The starting design is a 91-residue minibinder of four helices, modelled against a bacterial coenzyme Q-binding protein COQ10 START domain-containing protein. Every structure and binding outcome described here is computed rather than measured.

Target sequence: MGHTRNHIVINAPYNIVFDISNQIERWTELFGKEYAKAEVLERKGNEITFRLTDEDGKSWVSKRWLHKDQKFAVASRHEPMFPFIYMKIAWFYVEEAEGIKMIWIQDFEMDPKFTKFTAEQIEGFINKHSQDNMKIFKEVIEEEAKQLAGKK

Starting binder sequence: QTYDDFVDALDDAQEERATTPKEKIFWELARKRKAERQALIDEAKRTGDLESFERKLEALQKEYYKTLEKHGFPEIPLDRGSIERHVEALR

Here is the predicted structure of the unmutated complex.
Amino acid sequence: MGHTRNHIVINAPYNIVFDISNQIERWTELFGKEYAKAEVLERKGNEITFRLTDEDGKSWVSKRWLHKDQKFAVASRHEPMFPFIYMKIAWFYVEEAEGIKMIWIQDFEMDPKFTKFTAEQIEGFINKHSQDNMKIFKEVIEEEAKQLAGKK
Amino acid sequence: QTYDDFVDALDDAQEERATTPKEKIFWELARKRKAERQALIDEAKRTGDLESFERKLEALQKEYYKTLEKHGFPEIPLDRGSIERHVEALR
Repeated sequence: MGHTRNHIVINAPYNIVFDISNQIERWTELFGKEYAKAEVLERKGNEITFRLTDEDGKSWVSKRWLHKDQKFAVASRHEPMFPFIYMKIAWFYVEEAEGIKMIWIQDFEMDPKFTKFTAEQIEGFINKHSQDNMKIFKEVIEEEAKQLAGKK
Repeated sequence: QTYDDFVDALDDAQEERATTPKEKIFWELARKRKAERQALIDEAKRTGDLESFERKLEALQKEYYKTLEKHGFPEIPLDRGSIERHVEALR
């Protein structure tokens, strides 16, 4: 079983941080090597059903629930993707003096047949990957927030 | 050991479980593309010619997505950002 927690502080208003980070259609633009296509299949209240396709052409369907007033979002279940038994994701947004602390929590378990890496090694890979993607969000969101403030 | 090594291990595990003809052809095509990309990477490292690498990688990816579509997989738009990240990784 594995657990990861990563964070970054984004110097922008909460509404902008939350809204941009959850624009799933933009994830290909932001994370282009990881995602080749991102499709919103359905929006039903606060629930988003979407499909991600990677550079190799593998795709999966996920669900995401947005709780903007409570400053979090969760994804309850990816489509099963062996060797993951599950991957549960939560994003929290905490107001701080210098901006919004975006916190990513992943909780996962690997199939027992997957023995190439330990849970601790996998946590390390996911931590590094998450930190890299969070830096991209920080750069893009802070720049977009600056541009929007200049229009006012 | 890196995140790419982890992704390769995930891919290996998934390929080992492929049972349908469509799954098997997907992995056959993906492995061929991976080998061709590696050959381009190796050539670029020998020559230092990143412009040639970028051009050849773009052609390779375009052909790969067309081939997938011919085999009944969904259309994937070519992403210039992905190509640029591969080039940047060789700097």

The binder's first helix lays Tyr3, Phe6, Ala9, Leu10 and Ala13 against a largely aromatic target surface that includes Phe82, Phe84, Phe114, Phe117 and Phe125. Its second and third helices meet the polar target segment from Glu55 to Lys58. The following loop runs past target Lys37, and the fourth helix sits beside target Lys33 and Glu55. Each variant is made from, and compared with, the best design so far, called the incumbent.

## Variant 1: position 26

Phenylalanine 26, which rests on target Asp56, Gly57 and Lys58 from the second helix, is changed to tyrosine. Under this mutation, predicted affinity holds about steady, and the incumbent stays. Tyrosine keeps the packing and adds a hydrogen bond to the target Asp56 backbone, which may only repay the cost of taking its hydroxyl out of water.

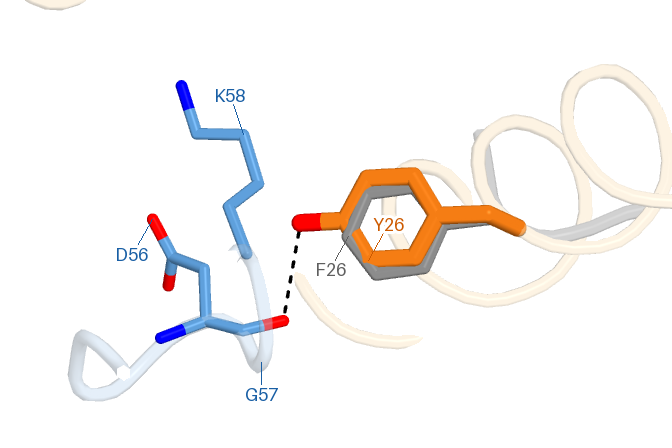
Phenylalanine 26 to tyrosine, with the old side chain gray, the new one orange, and target Asp56, Gly57 and Lys58 blue. Each close-up shows one of several predicted models, with close polar atoms joined by dashes; the description keeps to bonds found in a majority of the models.

## Variant 2: position 26

The mutation of phenylalanine 26 to asparagine replaces the same ring with a small amide. This variant is predicted to associate less readily than the incumbent and is set aside. Asn26 makes no lasting contact, probably because it is too short to cover the target segment as either ring does.

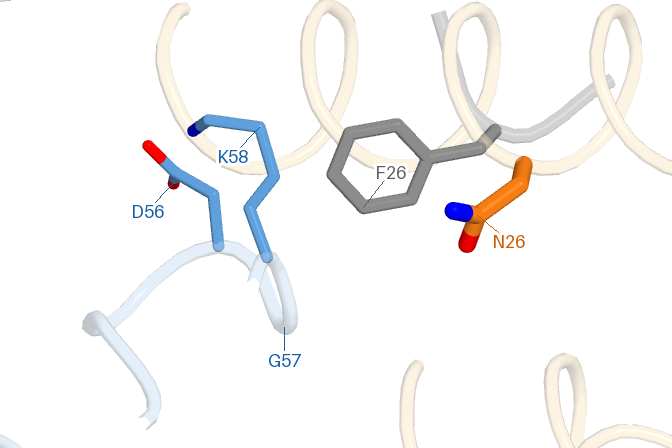
Phenylalanine 26 to asparagine, beside target Asp56, Gly57 and Lys58.

## Variant 3: positions 3, 6 and 33

This variant changes tyrosine 3 to leucine, phenylalanine 6 to isoleucine and arginine 33 to tyrosine. Tyr3 lies on target Phe125 and His129, Phe6 nestles among target Phe84, Phe114, Phe117, Ile122 and Phe125, and Arg33, in the second helix, has no steady partner. If these mutations are introduced, binding is expected to weaken greatly, so none is kept.

Leu3 trades target His129 for Lys128, Ile6 retains only target Phe117 and Phe125, and Tyr33 grazes target Asp56. Reduced aromatic packing is a plausible cause, but the individual effects are not separated here.

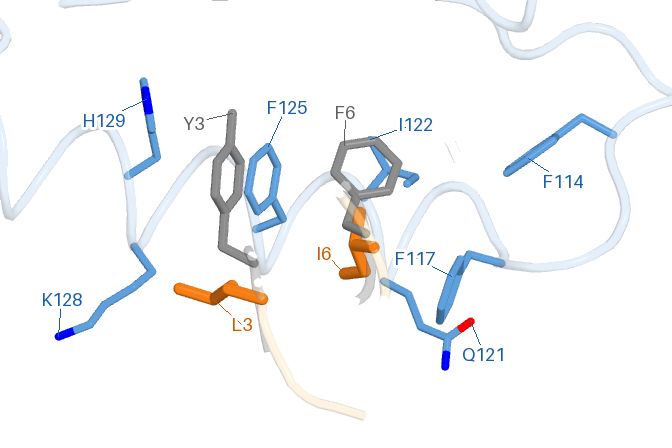
Phenylalanine 6 to isoleucine and tyrosine 3 to leucine, with target Phe114, Phe117, Phe125, Lys128 and His129.

## Variant 4: positions 3, 6 and 65

Tyrosine 3 to asparagine and phenylalanine 6 to valine, both on the aromatic surface, accompany tyrosine 65 to leucine. Tyr65, in the third helix, hydrogen-bonds to the target Glu55 backbone. Taken as a whole, the variant is predicted to bind far less tightly and is dropped. It has no reliable modelled placement, so its contacts cannot be interpreted.

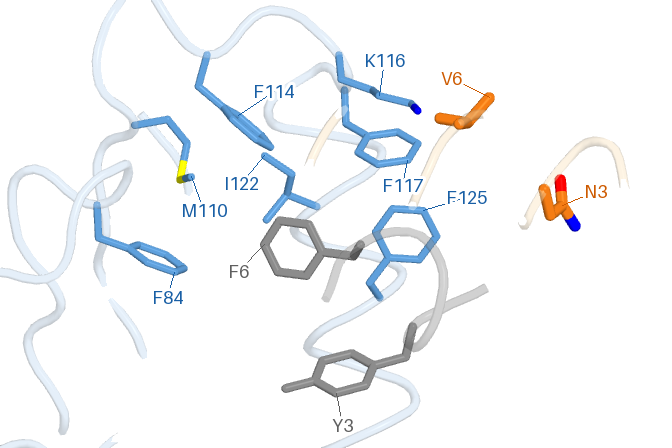
Phenylalanine 6 to valine and tyrosine 3 to asparagine, laid onto the earlier pose near target Phe84, Phe114, Phe117 and Phe125.

## Variant 5: positions 3, 13 and 85

The mutations are tyrosine 3 to glutamine, alanine 13 to valine and arginine 85 to phenylalanine. Tyr3 meets target Phe125 and His129, Ala13 meets target Phe82, Pro83 and Phe114, and Arg85, in the fourth helix, leans on target Lys33. The variant is computed to bind much less strongly and is not retained. The binder shifts, and none of the new residues holds a contact. Valine may crowd a tight site, though any of the mutations could contribute.

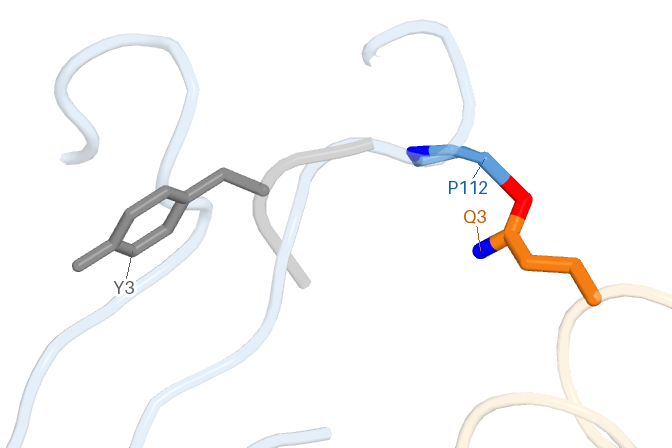
Tyrosine 3 to glutamine, with target Pro112 and the old binder laid onto the new pose.

## Variant 6: position 6

Phenylalanine 6 to isoleucine is now the only mutation, at the site enclosed by the target's aromatic rings. It sharply weakens predicted binding and is discarded. Ile6 loses target Phe84, Phe114 and Ile122, and binder Leu10 and Ala13 also give up some packing. Hydrophobicity alone appears insufficient, since a short, branched side chain lacks the ring's reach and flat face.

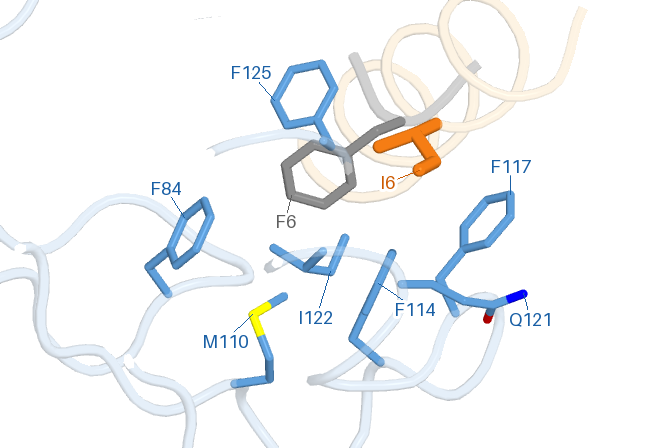
Phenylalanine 6 to isoleucine, among target Phe84, Phe114, Phe117, Ile122 and Phe125.

## Variant 7: position 65

Tyrosine 65, hydrogen-bonded to the target Glu55 backbone, is changed to leucine on its own. Under this mutation, predicted affinity falls, and the tyrosine stays. Leu65 has no stable target contact, probably because it offers neither the length nor the hydroxyl of tyrosine.

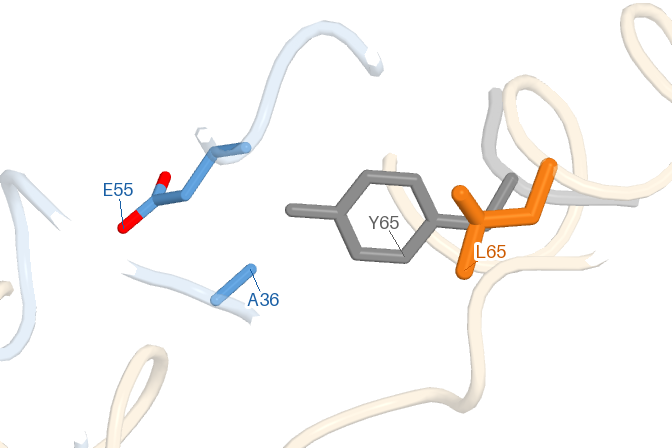
Tyrosine 65 to leucine, with target Ala36 and Glu55.

## Variant 8: position 64

Tyrosine 64 to histidine alters a third-helix residue that lies against target Asp56 and hydrogen-bonds to its backbone. The variant is predicted to associate more readily and becomes the incumbent.

His64 keeps both interactions. Nearby, binder Arg37 gains a salt bridge to target Asp56 and binder Tyr65 settles against target Glu55, although binder Asp11 approaches the like-charged target Asp54. The smaller ring may let its neighbours fit more closely.

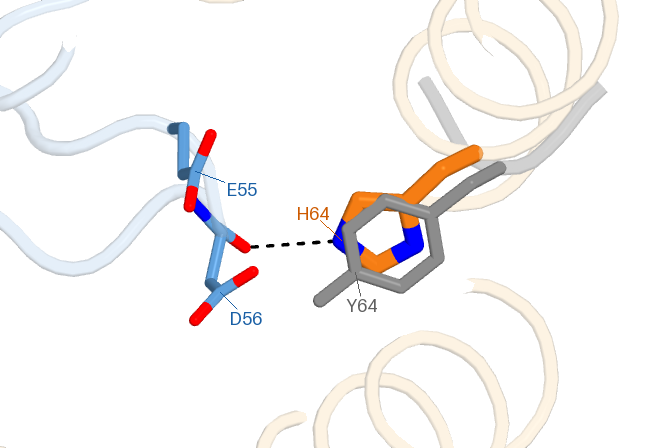
Tyrosine 64 to histidine, beside target Glu55 and Asp56.

## Variant 9: position 64

Histidine 64, with its packing and hydrogen bond at target Asp56, is changed to glutamate. If this mutation is made, binding is expected to weaken greatly, so histidine remains. Glu64 holds neither interaction, and binder Tyr65 loses its packing against target Glu55. Repulsion from the two acidic target residues is a likely reason.

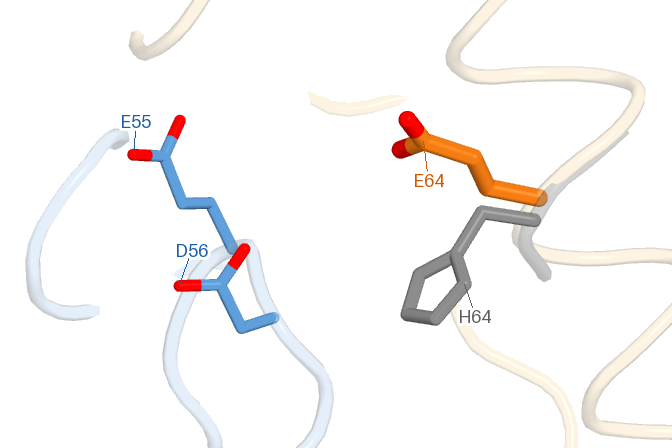
Histidine 64 to glutamate, beside target Glu55 and Asp56.

## Variant 10: positions 3, 34 and 85

This variant combines tyrosine 3 to valine, lysine 34 to histidine and arginine 85 to aspartate. Tyr3 touches target Phe125 and His129, Lys34 reaches target Asp56 from the second helix, and Arg85 touches target Lys33. Taken together, the mutations give far looser predicted binding and are dropped. No dependable pose emerges, leaving the cause unresolved.

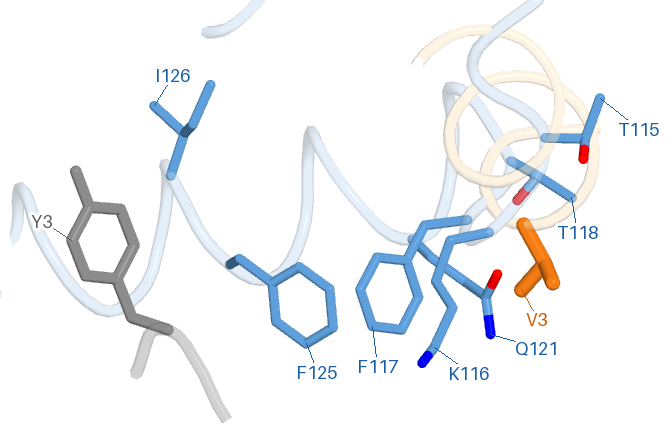
Tyrosine 3 to valine, laid onto the earlier pose with target Phe117, Gln121, Phe125 and Ile126.

## Variant 11: positions 2, 26 and 65

The mutations are threonine 2 to phenylalanine, phenylalanine 26 to glutamine and tyrosine 65 to lysine. Thr2, in the opening loop, brushes target Phe125, Phe26 covers target Asp56 to Lys58, and Tyr65 engages target Glu55. The variant is computed to bind much less strongly and is set aside. Phe2 packs against target Phe125, but Gln26 and Lys65 both disengage. Those losses probably outweigh the added packing, in line with the earlier single mutations.

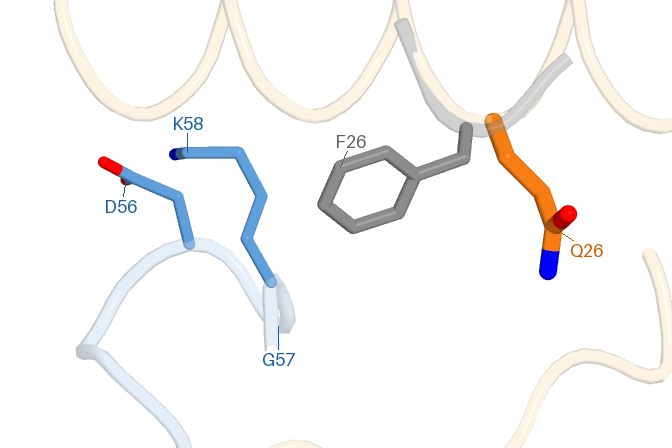
Phenylalanine 26 to glutamine, beside target Asp56, Gly57 and Lys58.

## Variant 12: position 65

Tyrosine 65, which both packs against and hydrogen-bonds to target Glu55, is changed to valine. The mutation greatly weakens modelled binding and is discarded. Like leucine and lysine, valine makes no sustained contact, suggesting that the site suits a ring with a hydroxyl at its tip.

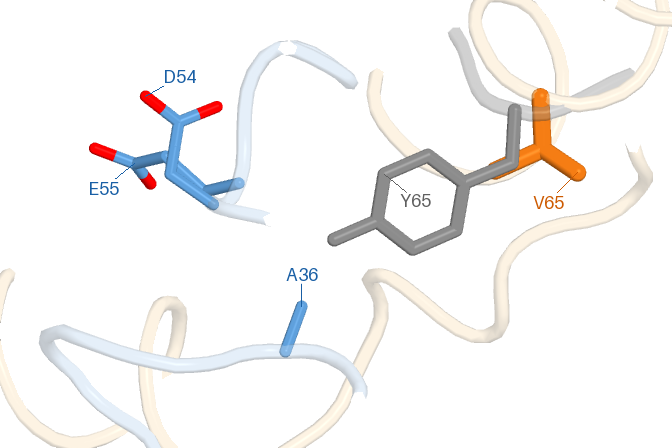
Tyrosine 65 to valine, with target Ala36, Asp54 and Glu55.

## Variant 13: position 79

Aspartate 79, which rests on target Ala36 from the loop before the fourth helix, is changed to asparagine. Under this mutation, predicted affinity rises, and the variant becomes the incumbent.

Asn79 keeps the packing and hydrogen-bonds to the backbones of target Thr28 and Ala36, while binder Ser82 gains contact with target Gly32. An amide can donate hydrogen bonds to backbone carbonyls, which a charged carboxylate cannot, and this probably explains the gain.

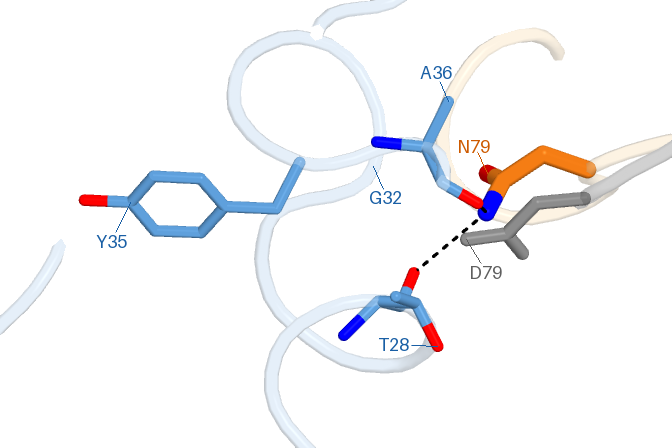
Aspartate 79 to asparagine, with target Thr28, Gly32, Tyr35 and Ala36.

## Variant 14: positions 1, 68 and 81

This variant changes glutamine 1 to arginine, leucine 68 to lysine and glycine 81 to alanine. Gln1 lies on target Phe117 and Phe125. Leu68, in the third helix, skims target Asp56 and Gly57, and Gly81, in the fourth, skims target Thr28, Glu29 and Gly32. The variant is predicted to associate less readily and is not kept.

Lys68 hydrogen-bonds to the target Asp56 backbone and Ala81 meets target Glu29, but Arg1 only grazes target Phe125, and binder His64 lets go of Asp56. Lysine may displace the histidine, although its effect is not isolated.

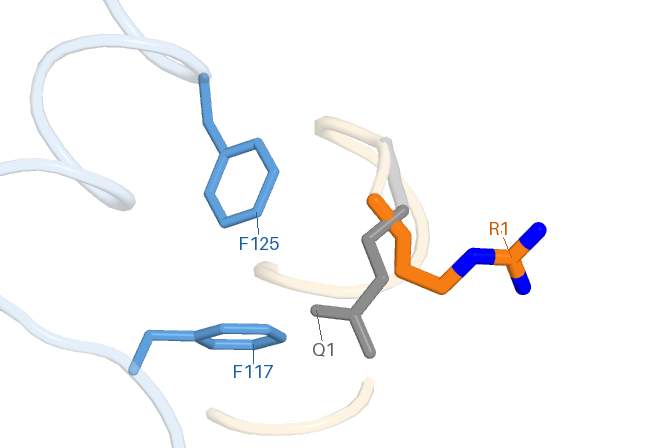
Glutamine 1 to arginine, with target Phe117 and Phe125.

## Variant 15: position 14

Glutamine 14, which hydrogen-bonds to the target Phe82 backbone from the first helix, is changed to tryptophan. If tryptophan is introduced, binding is expected to weaken, so glutamine stays. Trp14 keeps the bond and adds packing against target Lys58, Arg77, Pro80, Phe82 and Pro83. These contacts do not explain the decline.

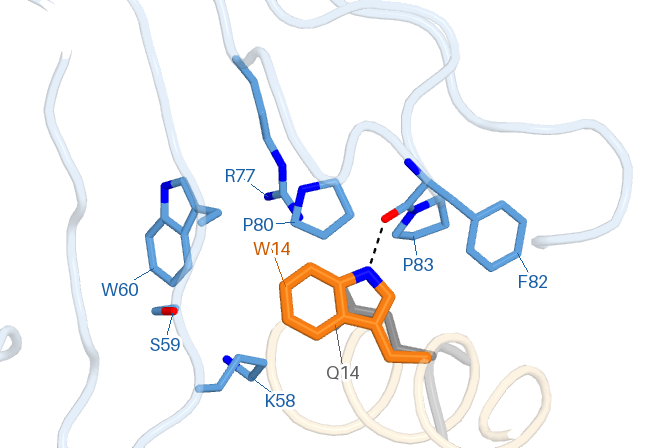
Glutamine 14 to tryptophan, with target Lys58, Arg77, Pro80, Phe82 and Pro83.

## Variant 16: positions 33, 75 and 81

The mutations are arginine 33 to histidine, glutamate 75 to methionine and glycine 81 to threonine. Arg33 lightly touches target Glu55 and Asp56, the loop residue Glu75 hydrogen-bonds through its backbone to target Lys37, and Gly81 skims target Thr28, Glu29 and Gly32. Taken as a whole, the variant is predicted to bind more tightly, and all three mutations carry forward.

His33 packs against and hydrogen-bonds to target Asp56, and Met75 preserves the backbone bond. Thr81 lies on target Glu29 and Gly32 and hydrogen-bonds to the Glu29 backbone. Turning glancing contacts into hydrogen-bonded ones plausibly helps, but no single mutation can be credited.

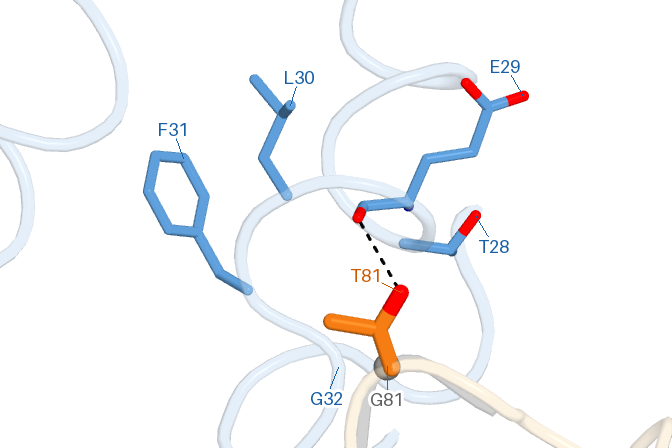
Glycine 81 to threonine, beside target Thr28, Glu29, Leu30, Phe31 and Gly32.

## Variant 17: position 33

Histidine 33, packed against and hydrogen-bonded to target Asp56, is changed to asparagine. The variant is computed to bind less strongly, and histidine is retained. Asn33 only brushes target Glu55 and Asp56. Binder Lys34 gains a salt bridge to target Asp56, while binder Asp4 loses one to target Lys33. The shorter amide seems unable to reproduce the fit of histidine.

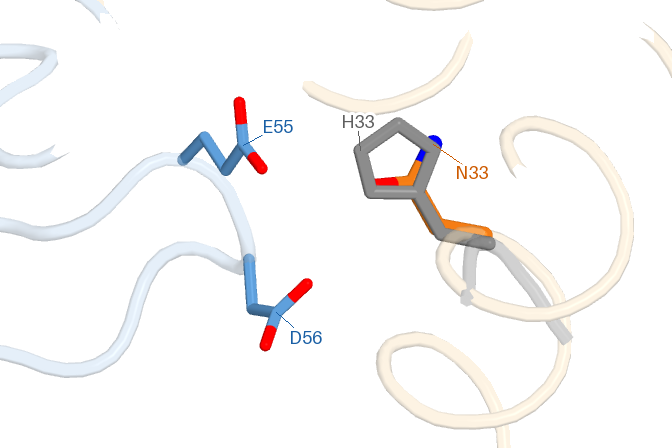
Histidine 33 to asparagine, beside target Glu55 and Asp56.

## The resulting design

The best design overall is variant 16, with predicted binding far better than that of the start. It carries arginine 33 to histidine, tyrosine 64 to histidine, glutamate 75 to methionine, aspartate 79 to asparagine and glycine 81 to threonine.

Final binder sequence: QTYDDFVDALDDAQEERATTPKEKIFWELARKHKAERQALIDEAKRTGDLESFERKLEALQKEHYKTLEKHGFPMIPLNRTSIERHVEALR

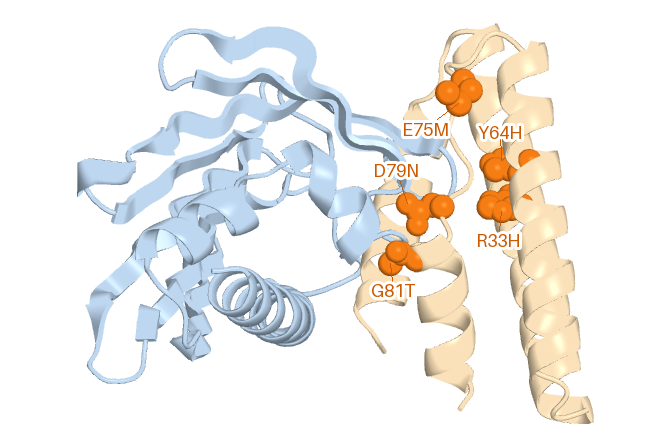
The whole final complex, with the target pale blue, the binder pale orange and the side chains that differ from the start as orange spheres.

## What the target wants from a binder

Against the target's aromatic surface, the predictions favor a large, flat ring at binder position 6, supported by Ala9, Leu10 and Ala13. Tyr3 appears worth keeping, although it is only ever replaced alongside other mutations.

Around target Glu55 to Lys58, they favor rings that pack and, in most cases, also hydrogen-bond: phenylalanine or tyrosine at binder position 26, histidine at 33 and 64, and tyrosine at 65, with Arg37 supplying a complementary charge. Along the target backbone from Thr28 to Ala36, they favor small, neutral hydrogen-bond donors, namely asparagine at binder position 79 and, less certainly, threonine at 81.

The predictions disfavor branched aliphatic residues at binder positions 6 and 65, asparagine at 26 or 33, glutamate at 64 beside the target's acidic residues, and tryptophan at 14, where broader contact does not bring better modelled binding.